Antibody variants against a NIPSNAP domain-containing protein

The surface this antibody Fv covers on its target, a NIPSNAP domain-containing protein, is mostly helical. It is rich in alanines, with charged side chains and a short loop alongside them. All structures and binding effects here are computed, not measured, and may be mistaken.

Target sequence: MIHQLRIYEIFEHNREAFLERFDAHSARIMARHGFTLVATWETSTPNRREFVYLLSWPDEAAKDAGWAAFLADPEWIETKRATREAHGRLVGEIEDRVLVPVGDTPTLRTR

Starting antibody: VH: EVQLVQSGAEVKKPGASVKVSCKASGYTSDHQGMHWVRQAPGQGLEWIGYIHPALGYTTYRRKFQGRVTMTADTSTSTVYMELSSLRSEDTAVYYCARRDVSPPGDPREYWGQGTLVTVSS VL: DVQVTQSPSSLSASVGDRVTITCRSSQSLQNFPNVDALSWYLHKPGKAPQLLIYEASRRASGVPDRFSGSGSGTDFTLTISSLQPEDFATYYCQQQLNFQLTFGQGTKVEIK

The predicted pose of the binder on its target:
Amino acid sequence: MIHQLRIYEIFEHNREAFLERFDAHSARIMARHGFTLVATWETSTPNRREFVYLLSWPDEAAKDAGWAAFLADPEWIETKRATREAHGRLVGEIEDRVLVPVGDTPTLRTR
Amino acid sequence: EVQLVQSGAEVKKPGASVKVSCKASGYTSDHQGMHWVRQAPGQGLEWIGYIHPALGYTTYRRKFQGRVTMTADTSTSTVYMELSSLRSEDTAVYYCARRDVSPPGDPREYWGQGTLVTVSS
Amino acid sequence: DVQVTQSPSSLSASVGDRVTITCRSSQSLQNFPNVDALSWYLHKPGKAPQLLIYEASRRASGVPDRFSGSGSGTDFTLTISSLQPEDFATYYCQQQLNFQLTFGQGTKVEIK
């Protein structure tokens, strides 16, 4: 089992539109492509607001397949187009980290 | 309209292998995967595995691991399921299936017509 | 392995009846908040299976509104509000987590 940490820069004026898109569309579309959501967080630093989420995958091959399928999903493509037209860009920079266990480190509890 | 057309029925002896084909016709997306499912006489539906042709990703039910191989020929829009070391309990109708989630509208799911594989001595 | 179990195994009903079939999973099928990886299928002899419900409660394309799905987590229900002649069939629930699928054992709905 591996984990994937995603850190999104969220523009303050588009925070509500981003959260609505995630809750109403992104999560559902991700779910049908084998994504498993461990947790989500929001935080602010002096420089930006961030939306942070953690995914779990059986292995890296499943992660690559899930992401390729999600990004090619016609509903997702249309969702991004529509929200960009209505609100402009919702997300700034994206940081992505694949996480693997270190030794006997306790594992996260999921489901 | 998308159709999934499978190869014809086969009769095999125990210990042999069988390779069933599933050809997609109509429009297709190379970012959509294919499931294989079987139904033995008097039994329910049983999932065998999944192949994503464009990514070369496969995953199989543990029960079939080591006996099943799924491959694809994207130039002909065809996927294959090969089951080896056949036993009488492998006698079943084998189906391929794909879910199309293209907007607008709700998903459609396409199934092949089924391929009867009979394993008998 | 995720296992799903249906109840009942069979039932007899008349045209116009309300029919309810249940499906229980050995573990939660909720991979996102408000999203459950559970589908319902209709299967008639000599025909390929037909998708009815996906994500526990959403109807697939072309499925009549007399079919509805409900439940979340580990317990799910398919309801047929008014049974029609074409609805006599075997029904399966199916889970899909991490590209892995498991079908329930099936529920045969027979004419009374």
């Amino acid at each position: 089992m591996i984990h994937q940490l995603r850190i999104y820069e969220i523009f303050e004026h588009n925070r509500e539109a981003f959260l609505e898109r995630f809750d109403a569309h992104s999560a559902r579309i991700m779910a049908r492509h084998g994504f498993t959501l461990v947790a989500t967080w929001e935080t602010s630093t002096p420089n930006r607001r961030e939306f942070v989420y953690l995914l779990s995958w059986p292995d890296e091959a499943a992660k690559d397949a899930g992401w390729a399928a999600f990004l090619a999903d016609p509903e997702w493509i249309e969702t991004k187009r529509a929200t960009r037209e209505a609100h402009g860009r919702l997300v700034g920079e994206i940081e992505d980290r694949v996480l693997v266990p270190v030794g006997d480190t306790p594992t996260l509890r999921t489901r | 309209e998308v159709q999934l057309v499978q190869s014809g029925a086969e009769v095999k002896k125990p210990g042999a292998s069988v390779k069933v084909s599933c050809k997609a016709s109509g429009y297709t997306s190379d970012h959509q995967g294919m499931h294989w499912v079987r139904q033995a006489p008097g039994q329910g539906l049983e999932w065998i595995g999944y192949i994503h042709p464009a990514l070369g990703y496969t995953t199989y039910r543990r029960k079939f691991q080591g006996r099943v191989t799924m491959t694809a020929d994207t130039s002909t829009s065809t996927v294959y399921m090969e089951l080896s070391s056949l036993r009488s309990e492998d006698t079943a109708v084998y189906y391929c299936a794909r879910r199309d989630v293209s907007p607008p509208g709700d998903p459609r799911e396409y199934w092949g017509q089924g391929t009867l594989v009979t394993v008998s001595s | 392995d995720v296992q799903v179990t249906q109840s009942p195994s069979s039932l007899s009903a008349s045209v116009g009846d309300r029919v309810t079939i249940t499906c229980r999973s050995s573990q939660s099928l909720q991979n996102f908040p408000n999203v459950d990886a559970l589908s319902w299928y209709l299967h008639k002899p000599g025909k390929a299976p037909q998708l009815l419900i996906y994500e526990a409660s959403r109807r697939a394309s072309g499925v009549p509104d007399r079919f509805s799905g409900s439940g979340s987590g580990t317990d799910f229900t398919l309801t047929i509000s008014s049974l029609q002649p074409e609805d006599f069939a075997t029904y399966y629930c199916q889970q899909q987590l991490n590209f892995q699928l498991t079908f329930g054992q099936g529920t045969k709905v027979e004419i009374k």

H: and L: mark heavy- and light-chain residues, and target residues have no prefix. Numbering runs sequentially along each chain. Each mutant is compared with the template, the best design so far.

We begin with H:H31I, H:Y57F and H:V101K. In the template, H:H31 touches A72, H:Y57 lies across A61, A62 and A65, and H:V101 rests against R32. Probably, these mutations leave the antibody binding less tightly, the prediction suggests. The mutant has no reliable pose. Lysine beside R32 could be repelled, but no mutation can be blamed alone.

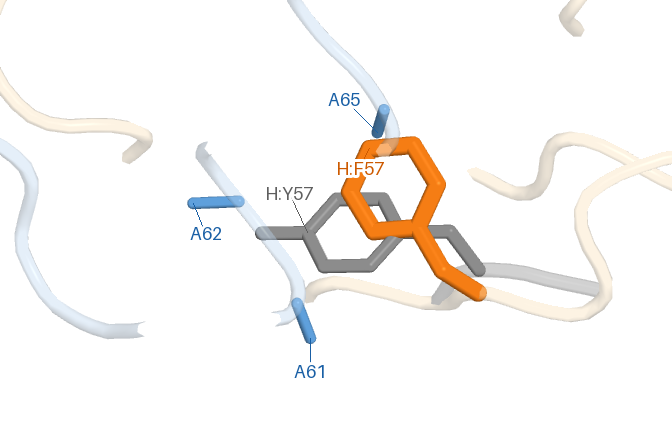
H:Y57F overlaid on the template's pose, with the old side chain gray, the new one orange and target residues A61, A62 and A65 blue. In every panel, a dashed line is a polar contact in that particular model; the description keeps to bonds found in a majority of the models.

Next come H:S102V, H:P103L and L:R58K. H:S102 grazes P74, H:P103 meets P74 and E75, and L:R58 sits near the similarly charged R28. This variant is predicted to be less able to bind. Its placement is uncertain, though losing proline may loosen the third heavy-chain binding loop, CDR-H3.

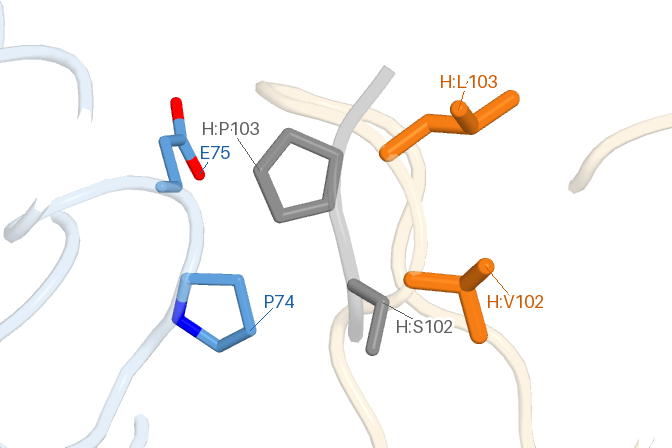
H:P103L and H:S102V beside P74 and E75.

L:F32L replaces a CDR-L1 ring nestled among A27, M30, A31, F35, T36 and L37. In predicted binding, the advantage goes to the template. No dependable pose emerges, but leucine may be too short to span this patch.

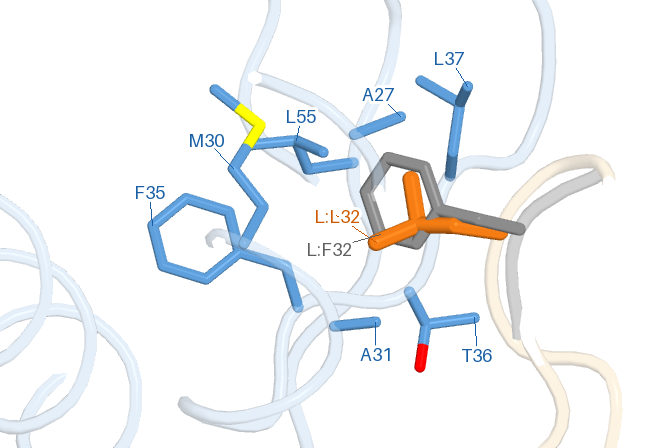
L:F32L among A27, M30, A31, F35, T36 and L37.

H:S102D and H:P103I alter the pair near P74, while L:F99A removes a ring touching H33, A65 and G66. Introduce all three and you get a computed decline in binding. The new contacts cannot be trusted, so lost ring packing and altered loop shape both remain possible causes.

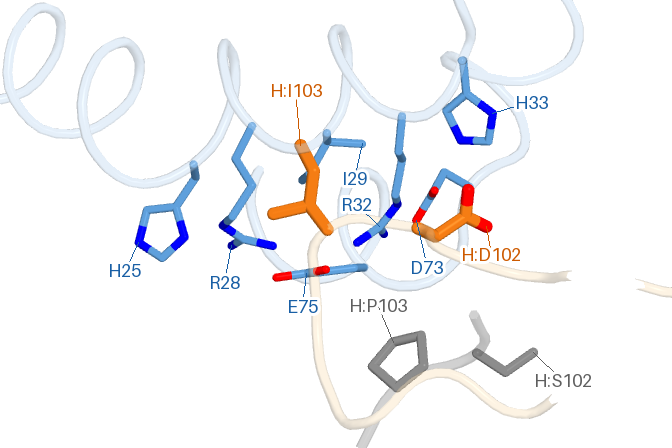
H:P103I and H:S102D overlaid on the template's pose near R28, R32, D73 and E75.

H:H52F changes a CDR-H2 histidine that has no consistent target contact. If it is introduced, binding is expected to improve greatly. The phenylalanine lies against A65, A68 and A69, whose small methyl groups likely offer a good bed for a nonpolar ring. Although L:V35 loses contact with R28, this mutant becomes the template.

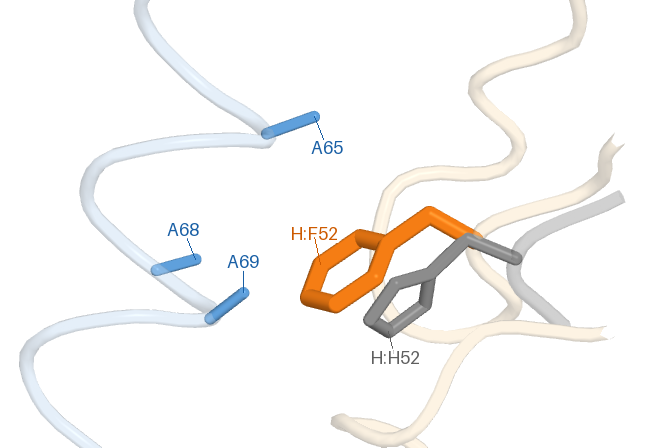
H:H52F beside A65, A68 and A69.

L:F32M returns to the ring lodged between the A27–A31 helical stretch and the F35–L37 loop. With this mutation, the complex is predicted to form about as readily. Methionine keeps every partner but T36, while H:P104 picks up E78 and L:V35 regains R28. A long, flexible hydrophobic chain can apparently stand in for the ring. The template keeps phenylalanine.

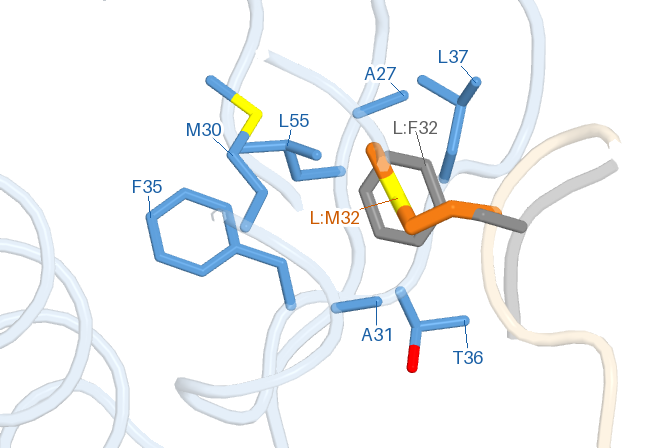
L:F32M among A27, M30, A31, F35, T36 and L37.

L:E55R reverses the charge of a glutamate that just brushes R28. Probably, it leaves the antibody binding far less tightly, judging by the prediction. There is no trustworthy pose, but another arginine near both R28 and L:R58 would plausibly crowd positive charges together.

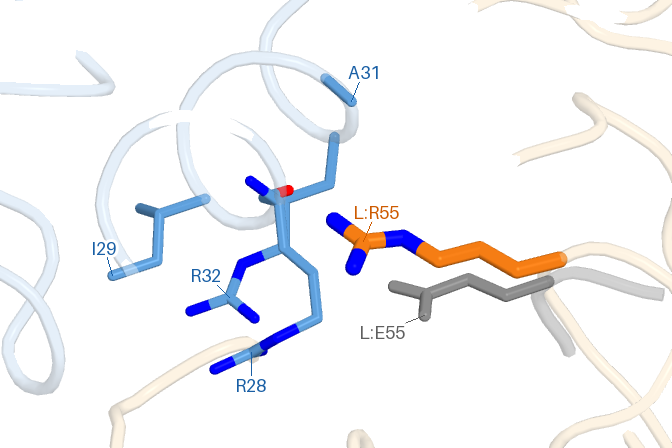
L:E55R overlaid on the template's pose near R28, I29, A31 and R32.

L:N31P replaces an asparagine that touches A31 and T36 and hydrogen-bonds to the backbone of A31 and F35. The variant is predicted to be better able to bind. Proline gives up those bonds but keeps the A31 contact and a backbone-to-backbone hydrogen bond with L37, and L:V35 again meets R28. It may stiffen the loop in a useful shape, repaying the lost bonds. The template takes on L:N31P.

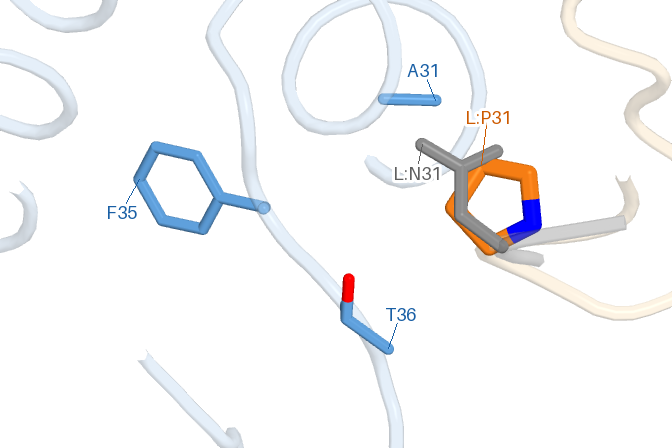
L:N31P beside A31, F35 and T36.

L:F32I puts a branched side chain in place of the ring that reaches from A27 to L37. Against the template, the mutant loses in modelled binding. Isoleucine holds A27, A31 and L37 but misses M30, F35 and T36, and L:P31 loses A31. Taken with leucine and methionine, this suggests that reach matters as well as hydrophobicity.

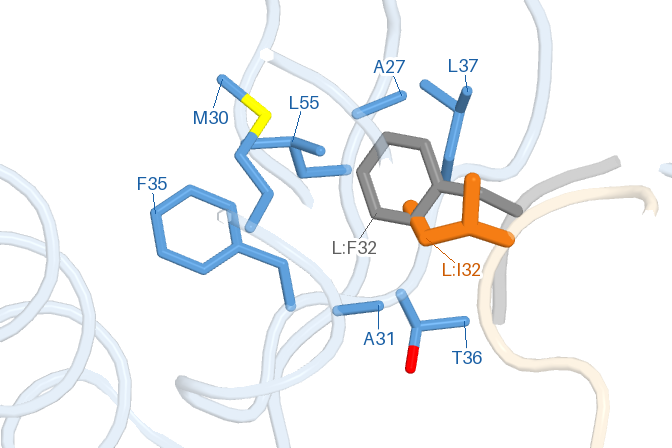
L:F32I among A27, M30, A31, F35, T36 and L37.

H:F52I, L:F32N and L:R58D change the ring on A65, A68 and A69, the ring beside M30 and F35, and the arginine near R28. Introduce them and you get a steep predicted decline in binding, with no settled pose. Losing both rings is a likely cause, and the aspartate's own effect cannot be separated out.

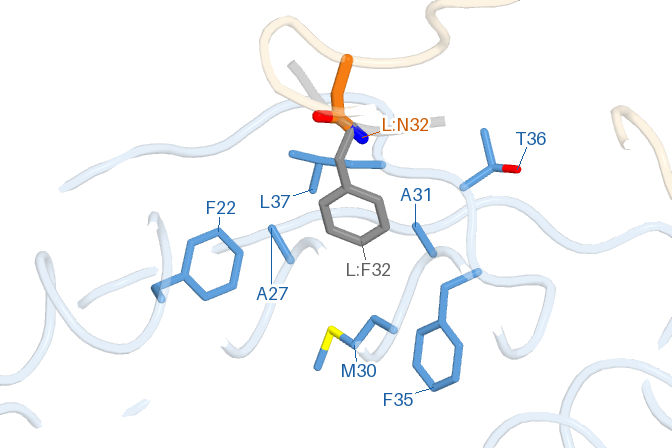
L:F32N overlaid on the template's pose near F22, A27, M30, A31, F35, T36 and L37.

Now take H:P104S, L:A37V and L:N98G. H:P104 skims R28 and E75, L:A37 has no lasting contact, and L:N98 hydrogen-bonds to T36 and touches P58. If these are introduced, binding is expected to improve. L:V37 now presses against A31, while H:S104 only grazes E75 and L:G98 only grazes G34. The added nonpolar packing may help, but the credit belongs to the set, and all three enter the template.

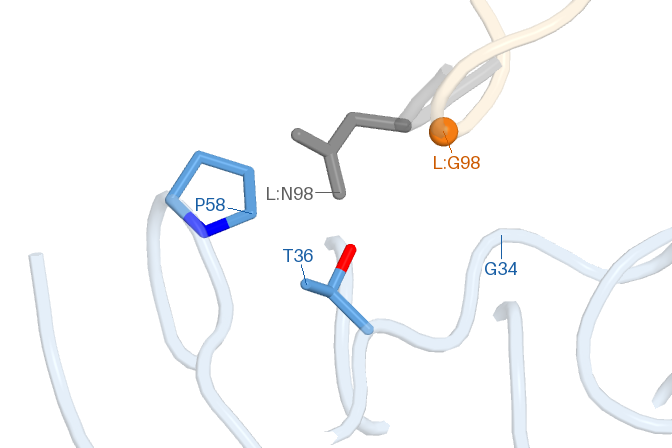
L:N98G beside G34, T36 and P58.

L:R58Y removes the arginine lying against R28. After this change, the modelled complex forms about as readily. Tyrosine finds no steady partner, so relief from repulsion may be offset by lost contact. The template is unchanged.

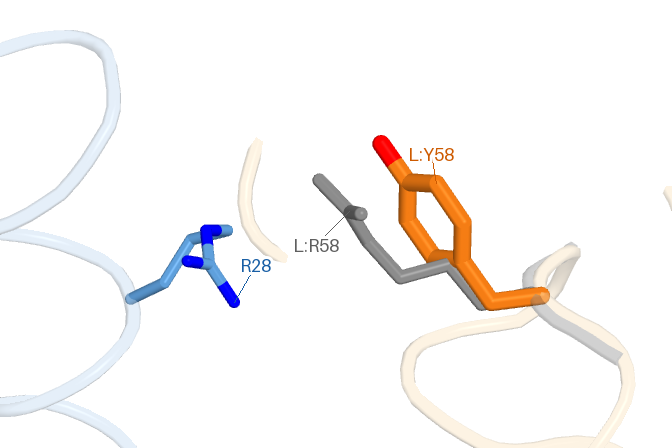
L:R58Y beside R28.

H:S102Y enlarges a serine at the fringe of P74 and E75. Probably, it leaves predicted binding about as tight. Tyrosine also just skims those residues, which may be why its bulk adds little, though H:V101 gains contact with P74. The template keeps serine.

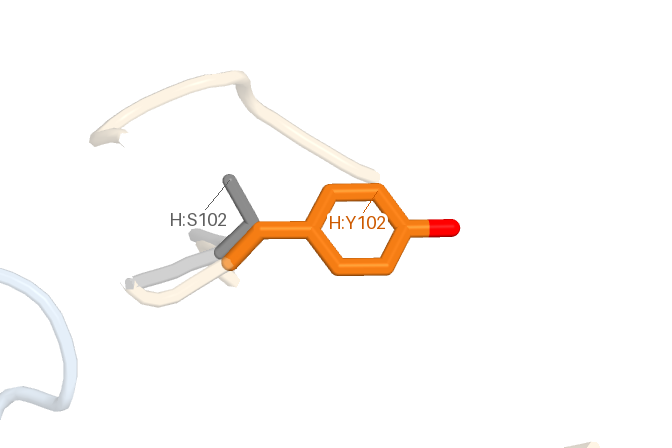
H:S102Y, with no target residue close enough to be drawn.

H:H31V, H:Y57V and H:V101K replace the histidine on A68 and A72, the tyrosine on A61, A62 and A65, and the valine on R32. This variant is predicted to be less able to bind. H:V31 scarcely reaches A72, H:V57 meets D64 and A65, and H:K101 touches D73 and the like-charged R32. Neighbouring contacts shift too, with H:F52 trading A65 and A69 for A72. Poorer cover of the helix and charge repulsion may both contribute.

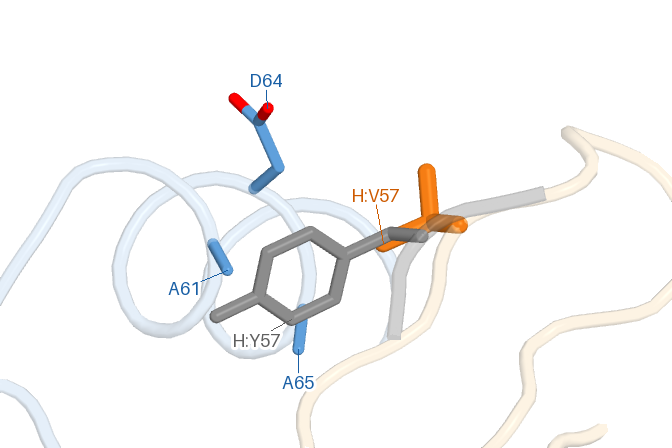
H:Y57V near A61, D64 and A65, with the template overlaid on the mutant's pose.

The best design carries H:H52F, H:P104S, L:N31P, L:A37V and L:N98G. It is predicted to bind far better than the starting antibody, and its interface is modelled with confidence.

Its sequence: VH: EVQLVQSGAEVKKPGASVKVSCKASGYTSDHQGMHWVRQAPGQGLEWIGYIFPALGYTTYRRKFQGRVTMTADTSTSTVYMELSSLRSEDTAVYYCARRDVSPSGDPREYWGQGTLVTVSS VL: DVQVTQSPSSLSASVGDRVTITCRSSQSLQPFPNVDVLSWYLHKPGKAPQLLIYEASRRASGVPDRFSGSGSGTDFTLTISSLQPEDFATYYCQQQLGFQLTFGQGTKVEIK

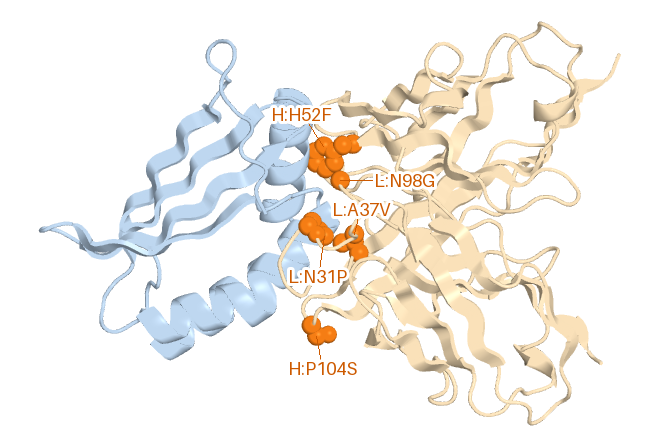
The final complex, with the target pale blue, the antibody pale orange and side chains that differ from the start as orange spheres.

The predictions favor hydrophobic side chains on two patches of this target. H:F52 covers the alanines A65, A68 and A69, and L:F32 reaches between helix and loop to M30 and F35, where methionine serves about equally well. They also favor proline at L:31, and L:V37 together with H:S104 and L:G98. H:H31, H:Y57, H:V101, H:P103 and L:F99 supply further packing and seem worth keeping, although they change only in groups. L:E55 should stay acidic, as it forms a salt bridge with R28 in the final model. The things to avoid are shorter, branched side chains at L:32, new positive charge facing R28 and, less certainly, lysine facing R32.